# Nanobody designs against RelE

The target was the addiction module toxin RelE from Candidatus Roizmanbacteria.

Target sequence: MYSIYLYKSRTDRPIIEKFIDSMDKDMQVRVRNAMRLLQTYGLVLLHNDFVRKIHQHPDIYELRLKGSIHIRLLFFLYNHSSFVIVHGYIKKSQKLPRRDIDIALKRVREFE

Starting nanobody, numbered sequentially along the chain: EVQLVESGGGLVQTGGSLRLSCTASGSTISNLVLGWYRQVPGTQYELVAGILNSDITKYEDSVKGRFTISRDNAKNTLYLQMNSLKPEDTGMYYCAGFRLKTADGSWGQGTQVTVSS

Structure prediction before any mutation:
């Protein structure tokens, strides 16, 4: 099983926790269920519409939740055994999430 | 909404066996990611065994080789075969099912497993 970590800023701000806490209770439960599934199965989930690779070099993945709002959590694999969730956003359109990918890239590179 | 009902818990001696069942209603299990979880007092729910809708399985390290998860889609039922039971396997066992796309999930009420020395 994998470890799941939530990114904190250099000043120890719980950015991802605050994003999750801003949702209603139903969505918070579903996000926690999704993290549990990621912890259990890891990248085996890539062959489902649930997890998707969105960037290479470095590899960044997207955990996708459909519902009343569409949630995206961007994460990477650290040290072969840990997933670090580095960014979360609400998908409002079919447009490419360039800004969100750029935010995730900056945060992932802090671990290099 | 899927409803899940566990059965098959009970009291058993160390080295004994139990088979847990989880019967679903309100929806089929064929599209769910299913799992057995246990709670020991003072801890969070811990995965015991999971099975994807593709039948890929995962087990907690302490139960590998002793426990087997399986499902019968025709009976809409998930199973956990527990062999070579130990006192540390004692706990409340819950069946859970999750839809991958929404991560919407349902939990059963739990069934008690008690393993005596």

All structures here were modeled, so every effect on binding is a prediction rather than a measurement.

## The CDR3 and CDR2 loops

The first design put serine in place of Phe98, tryptophan in place of Lys101 and tyrosine in place of Gly105, which tended to worsen predicted binding. Phe98 had rested against the target's Asn33 and Leu37, whereas serine only grazed Leu37. The new tyrosine covered that patch and the tryptophan reached the target's Arg64, but these gains evidently did not offset the losses.

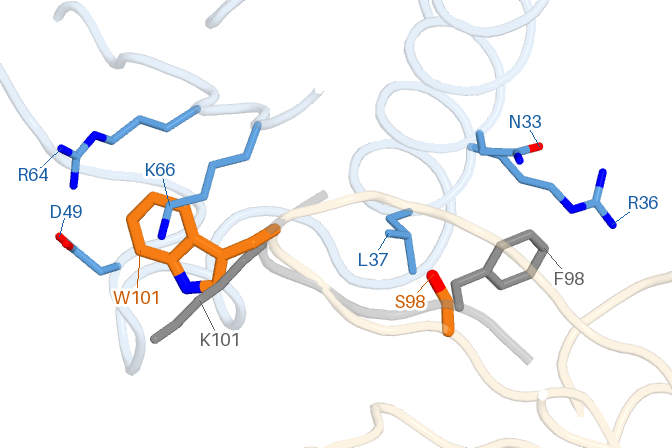
Tryptophan at 101 and serine at 98 near the target's Asn33, Leu37, Arg64 and Lys66, with old side chains gray, new ones orange and target residues blue. Throughout, dashed lines are the polar contacts of just the one model drawn; the discussion ignores those that don't recur across predictions.

With phenylalanine in place of both Leu52 and Leu100, and aspartate in place of Asn53, the target was predicted to find the nanobody a far looser partner. Phe52 lay against the target's Tyr41 and Val44, but Phe100 lost leucine's contact with the target's Phe50. These modest changes did not explain so large a drop.

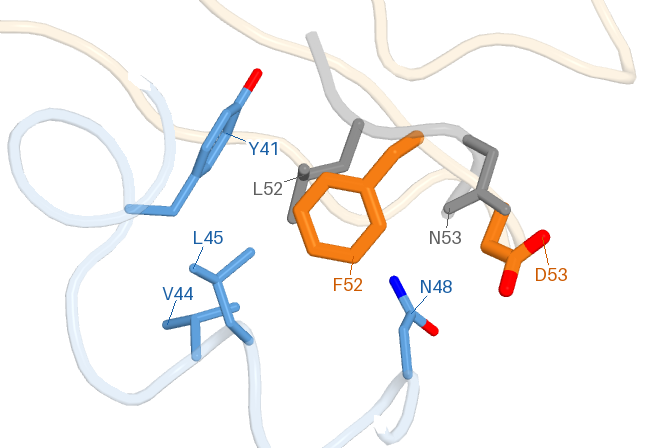
Phenylalanine at 52 and aspartate at 53 near the target's Tyr41, Val44 and Asn48.

## The tip of CDR3

Glycine in place of Lys101, serine in place of Thr102 and glutamate in place of Ala103 seemed to diminish predicted affinity sharply. The variant could not be placed reliably on RelE. In the parent sequence, residues 101 and 102 had met the target's Lys66, while Ala103 sat against its Arg30 and Ala34. A floppier loop, or a charge forced into alanine's small space, may have disrupted the fit.

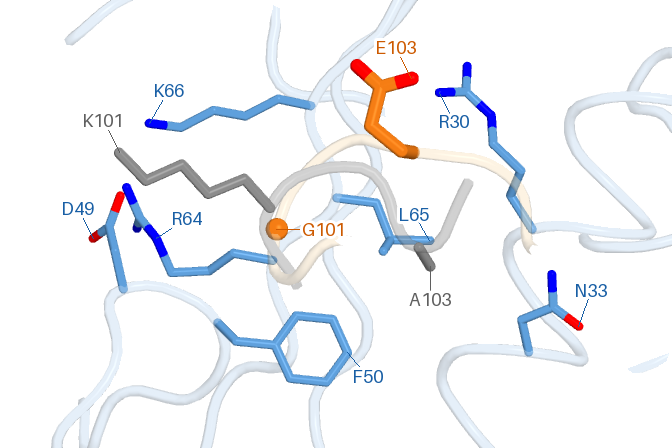
Glutamate at 103 and glycine at 101, laid onto the parent's pose near the target's Arg30, Asn33 and Lys66.

Valine in place of Ala103, on its own, made modeled binding much worse. It kept the backbone hydrogen bond to the target's Asn33 and reached Phe50, but lost contact with Arg30. The site probably had too little room for a branched side chain.

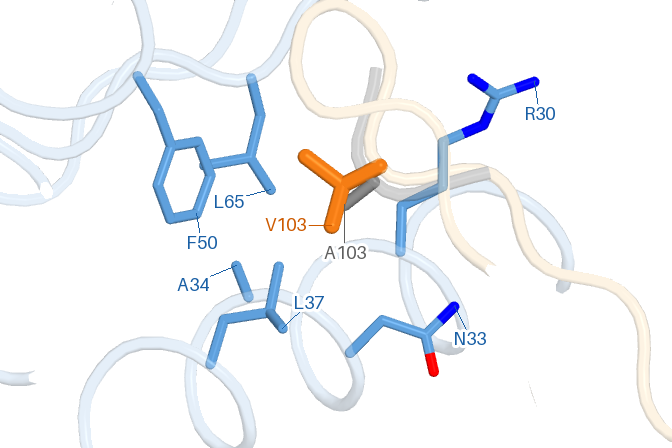
Valine at 103 among the target's Arg30, Asn33, Ala34 and Phe50.

When tryptophan in place of Lys101 was the only swap, the nanobody became a looser partner in the model. The backbone hydrogen bond to the target's Lys66 survived, and the clash of positive charges disappeared. However, the binder's Leu100 left the target's Phe50 and contacts shifted elsewhere, suggesting that the bulky ring disturbed the loop's seating.

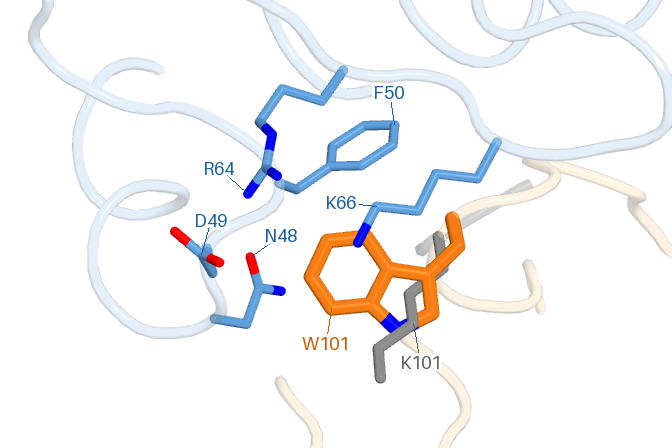
Tryptophan at 101 beside the target's Asp49, Arg64 and Lys66.

Serine in place of Gly50, phenylalanine in place of Leu100 and glycine in place of Ala103 appeared to lower predicted affinity. Ser50, in CDR2, hydrogen-bonded to the target's Tyr41, and Phe100 kept leucine's contacts. Gly103 still bonded to the target's Asn33 but no longer touched Arg30 or Ala34. Losing alanine's methyl group was a plausible cost, though it was not tested alone.

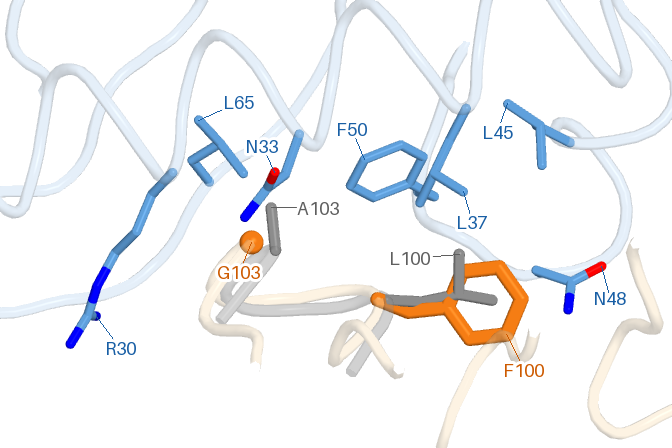
Phenylalanine at 100 and glycine at 103 near the target's Arg30, Asn33, Asn48 and Phe50.

## Around the target's Tyr41

The next design had tryptophan in place of Val33 in CDR1, which greatly worsened predicted binding. Like valine, it touched the target's Leu37 and Tyr41, and it added a hydrogen bond to Tyr41. Meanwhile the binder's Phe98 came off Leu37 and its Leu100 came off the target's Phe50, as though the large ring had wedged CDR3 away.

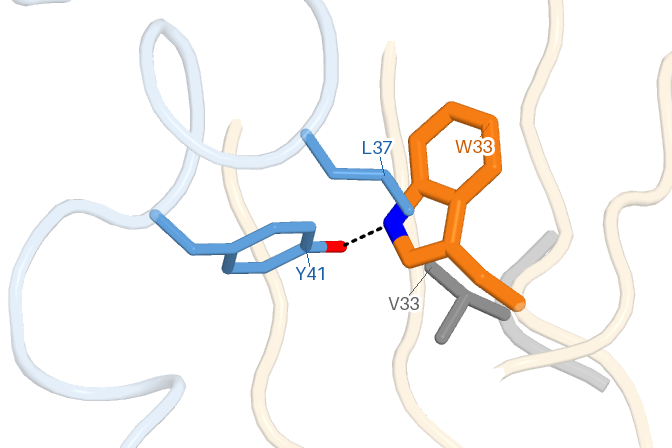
Tryptophan at 33 with the target's Leu37 and Tyr41.

Given serine in place of Gly50, threonine in place of Ile56 and leucine in place of Ala103, the nanobody was expected to be a much looser partner. Ser50 again bonded to the target's Tyr41, while Thr56 gave up isoleucine's contact with Val44. Leu103 reached the target's Phe50 and Leu65, but the backbone bond between the binder's Lys101 and the target's Lys66 broke. Crowding at 103 would fit the earlier valine result.

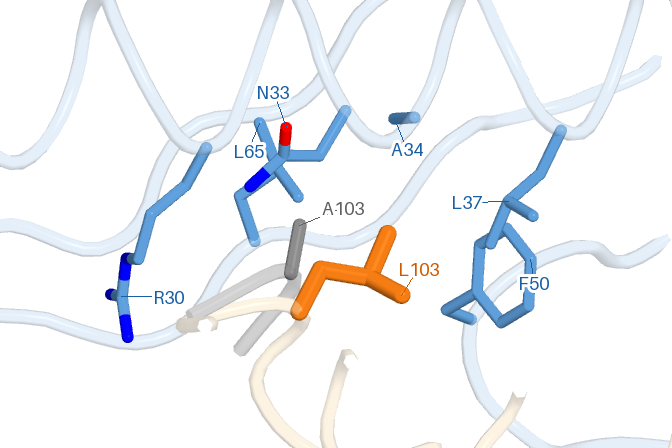
Leucine at 103 among the target's Ala34, Phe50 and Leu65.

Asparagine in place of Lys58 in CDR2 seemed to diminish modeled affinity. Lysine had lain along the target's Thr40 and Tyr41. Asparagine kept the Tyr41 contact and hydrogen-bonded to the backbone of Thr40, so the contacts offered no clear reason for the decline.

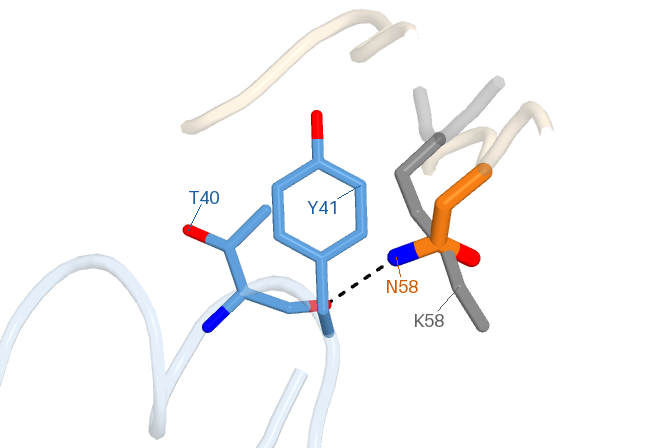
Asparagine at 58 beside the target's Thr40 and Tyr41.

## The loop flanks

Glutamate in place of Leu52, glycine in place of Leu100 and valine in place of Thr102 together made predicted binding far worse. No dependable complex emerged. The leucines had covered the target's Tyr41 and Phe50, respectively, so removing hydrophobic surface from both loops may have been too costly.

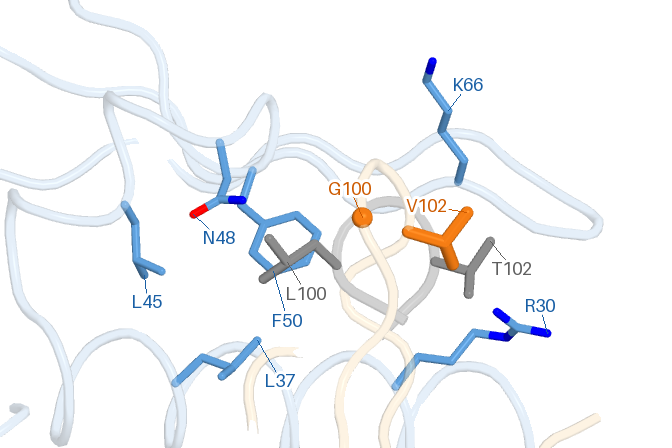
Valine at 102 and glycine at 100 with the target's Asn48, Phe50 and Lys66.

With serine in place of Leu34 in CDR1, the target was predicted to find an essentially unchanged partner. Both residues only brushed the target's Tyr41, so this side chain probably contributed little directly.

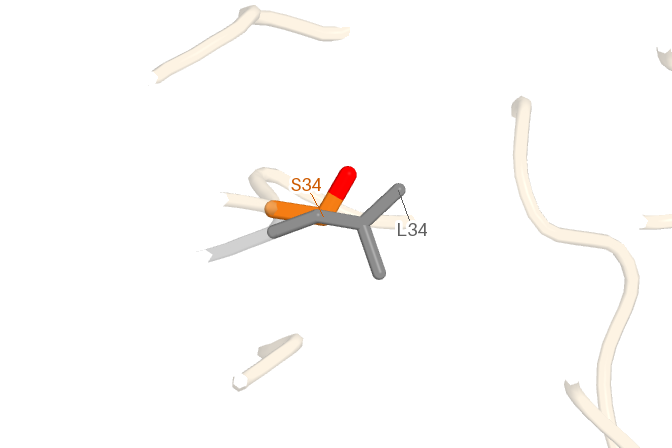
Serine at 34, with no target residue close enough to be drawn.

Isoleucine in place of Leu100 seemed to leave computed affinity about intact, and the parent sequence was retained. Isoleucine withdrew from the target's Phe50 and only skimmed Asn48. The binder's Ala103 picked up the Phe50 contact, which may have compensated.

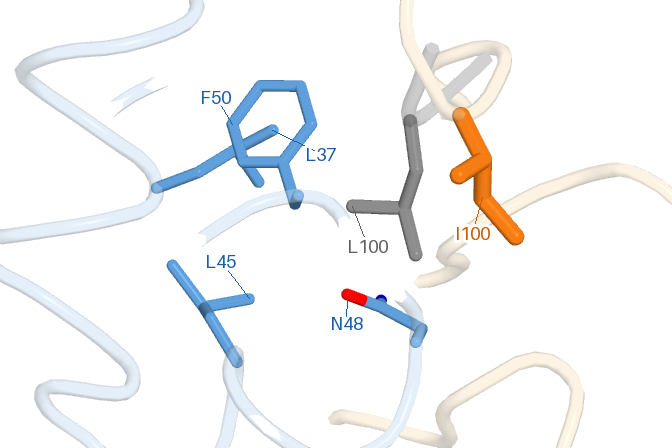
Isoleucine at 100 near the target's Asn48 and Phe50.

Alanine in place of Gly105 in CDR3 tended to improve predicted binding, and this design became the parent sequence. Like glycine, alanine hardly reached the target's Asn33. The binder's Phe98 gained contact with the target's Arg36, however, and its Lys101 no longer sat close to the like charge of Lys66. The methyl group may have helped by restricting the loop's shape.

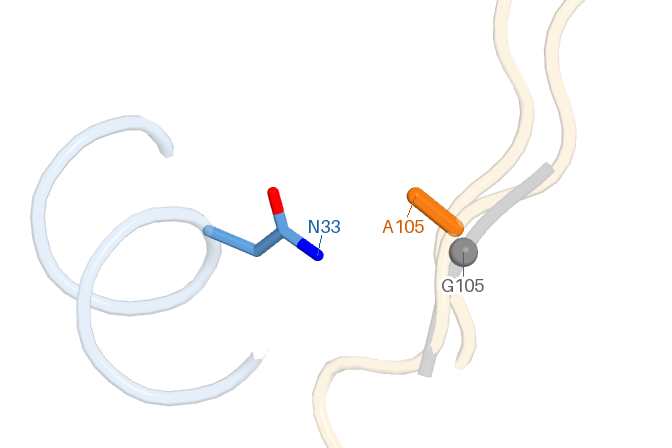
Alanine at 105 near the target's Asn33.

Threonine in place of Ile56, tryptophan in place of Leu100 and aspartate in place of Lys101 made the nanobody a tighter partner in the model, and all were carried forward. Residue 56 moved from the target's Val44 to His47, and residue 100 from Asn48 and Phe50 to Asp49. Asp101 kept the backbone bond to the target's Lys66 and also settled against that residue. A negative charge should suit a lysine neighbor, but no swap could be credited individually.

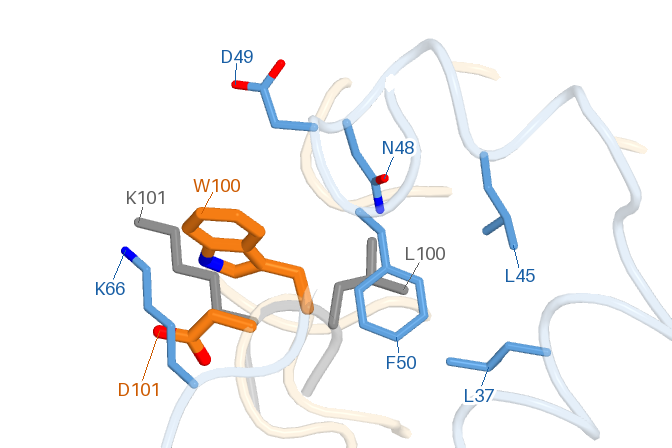
Tryptophan at 100 and aspartate at 101 near the target's Asn48, Asp49, Phe50 and Lys66.

## Across the binding face

Lysine in place of Leu34, tyrosine in place of Leu52 and alanine in place of Asp104 appeared to cut predicted affinity severely. Ala104 could not make the salt bridge to the target's Arg30 that aspartate now formed, and Lys34 lost a backbone bond to Tyr41. Tyr52 bonded to the target's Asn48 but left His47, and the binder's Asn53 and Ser54 lost their own hydrogen bonds to those residues. Any of these losses could have mattered.

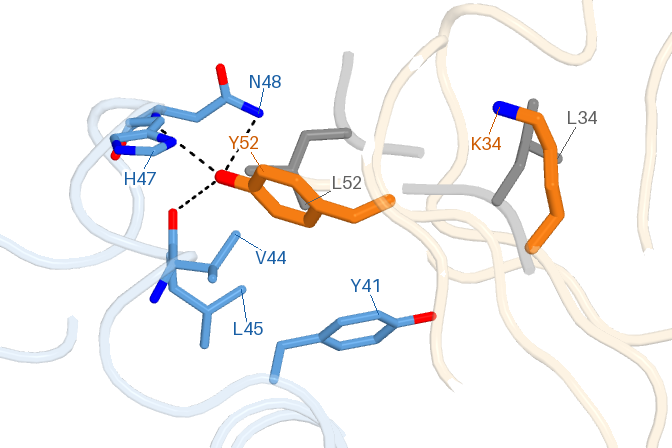
Tyrosine at 52 and lysine at 34 with the target's Tyr41, Val44, His47 and Asn48.

Another design combined isoleucine in place of Leu34, arginine in place of Gly35 and leucine in place of Thr102, and its predicted binding was far worse. Its position on RelE was uncertain. Gly35 had sat at the edge of the target's Tyr41, perhaps leaving no room for arginine, while Thr102 had supported the contact with Lys66.

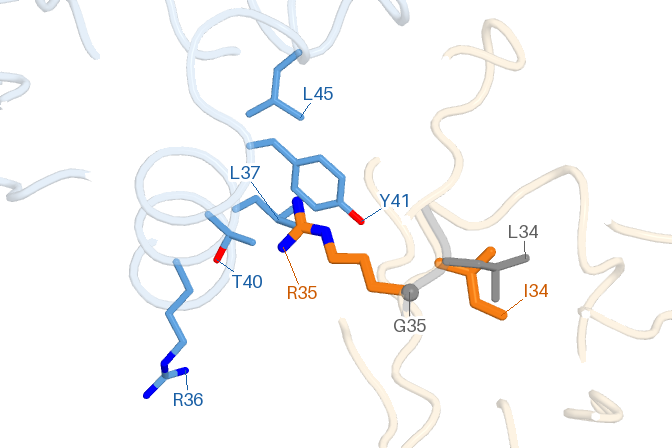
Arginine at 35 and isoleucine at 34, laid onto the parent's pose near the target's Leu37, Thr40 and Tyr41.

With arginine in place of Gly35, histidine in place of Phe98 and glycine in place of Asp104, the target was again expected to find a far looser partner. The model gave no trustworthy arrangement. Besides adding bulk at 35, the swaps put a more polar ring where phenylalanine had met the target's Leu37 and removed the charge paired with Arg30.

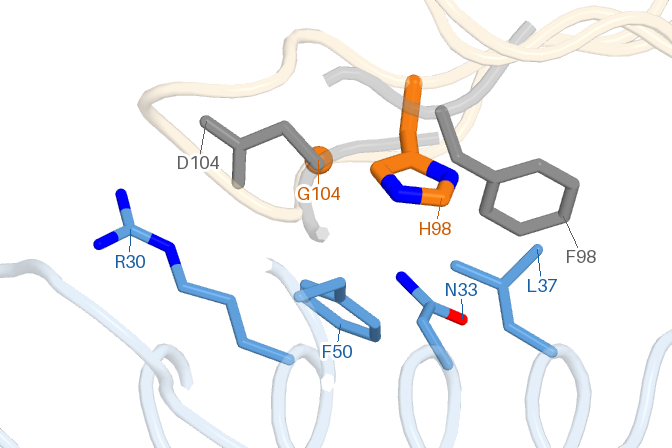
Histidine at 98 and glycine at 104, laid onto the parent's pose near the target's Arg30, Asn33 and Leu37.

Threonine in place of Lys58 seemed to enhance predicted affinity, and this design became the new parent sequence. Threonine kept the contact with the target's Tyr41, while the binder's framework Tyr37 gained a hydrogen bond and close contact with Thr40. Since asparagine had fared worse here in an earlier parent, shortening alone was an unlikely explanation. Threonine's branched shape may have suited the site.

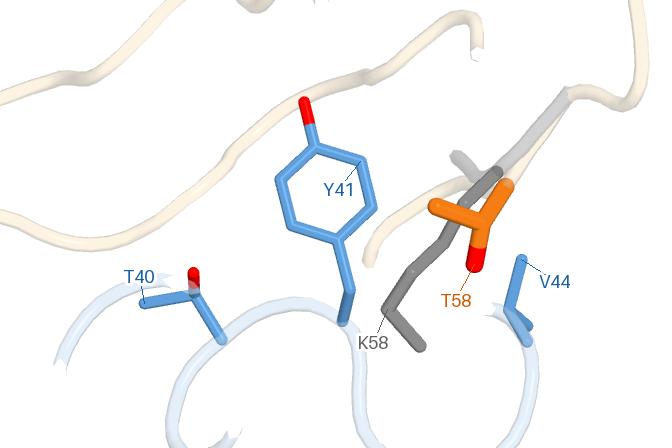
Threonine at 58 near the target's Thr40, Tyr41 and Val44.

Tryptophan in place of Thr102 greatly worsened modeled binding, leaving no reliable placement on the target. Threonine had fitted against the target's Lys66, and the much larger ring probably could not be accommodated there.

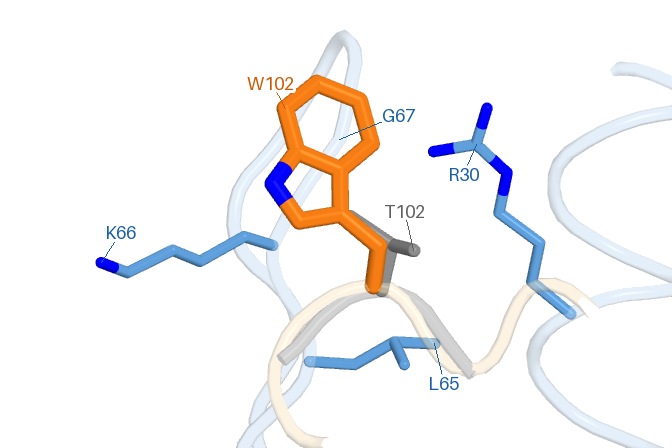
Tryptophan at 102 near the target's Arg30, Leu65, Lys66 and Gly67.

## What RelE wants from a binder

The best design overall carried Thr56, Thr58, Trp100, Asp101 and Ala105. It was predicted to bind far better than the starting nanobody, with a confidently modeled interface.

Final sequence: EVQLVESGGGLVQTGGSLRLSCTASGSTISNLVLGWYRQVPGTQYELVAGILNSDTTTYEDSVKGRFTISRDNAKNTLYLQMNSLKPEDTGMYYCAGFRWDTADASWGQGTQVTVSS

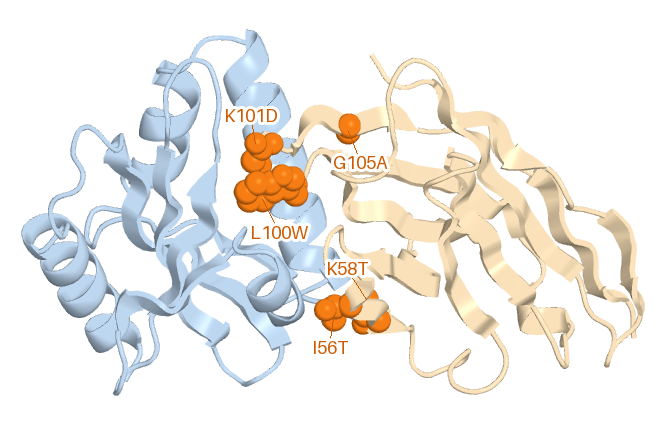
The final complex, with the target pale blue, the binder pale orange and side chains that differ from the start shown as orange spheres.

The predictions favored compact side chains around the target's Tyr41, supplied by the binder's Val33, Leu52 and Thr58, with framework Leu47 and Tyr37 covering the adjacent Thr40. Leu52 also spanned the target's Val44 to Asn48, where the binder's Asn53 and Ser54 added hydrogen bonds.

In CDR3, they favored a hydrophobic ring at 98 against the target's Asn33, Arg36 and Leu37, threonine at 102 beside Lys66, and alanine at 103 and 105. Aspartates at 101 and 104 complemented the target's Lys66 and Arg30, although neither was tested alone. Position 100 appeared more tolerant.

The predictions argued against tryptophan at binder positions 33, 101 and 102, against anything larger than alanine at 103 and, less certainly, against arginine at 35. An added hydrogen bond or contact was no guarantee of improvement, especially when it displaced the neighboring loop contacts.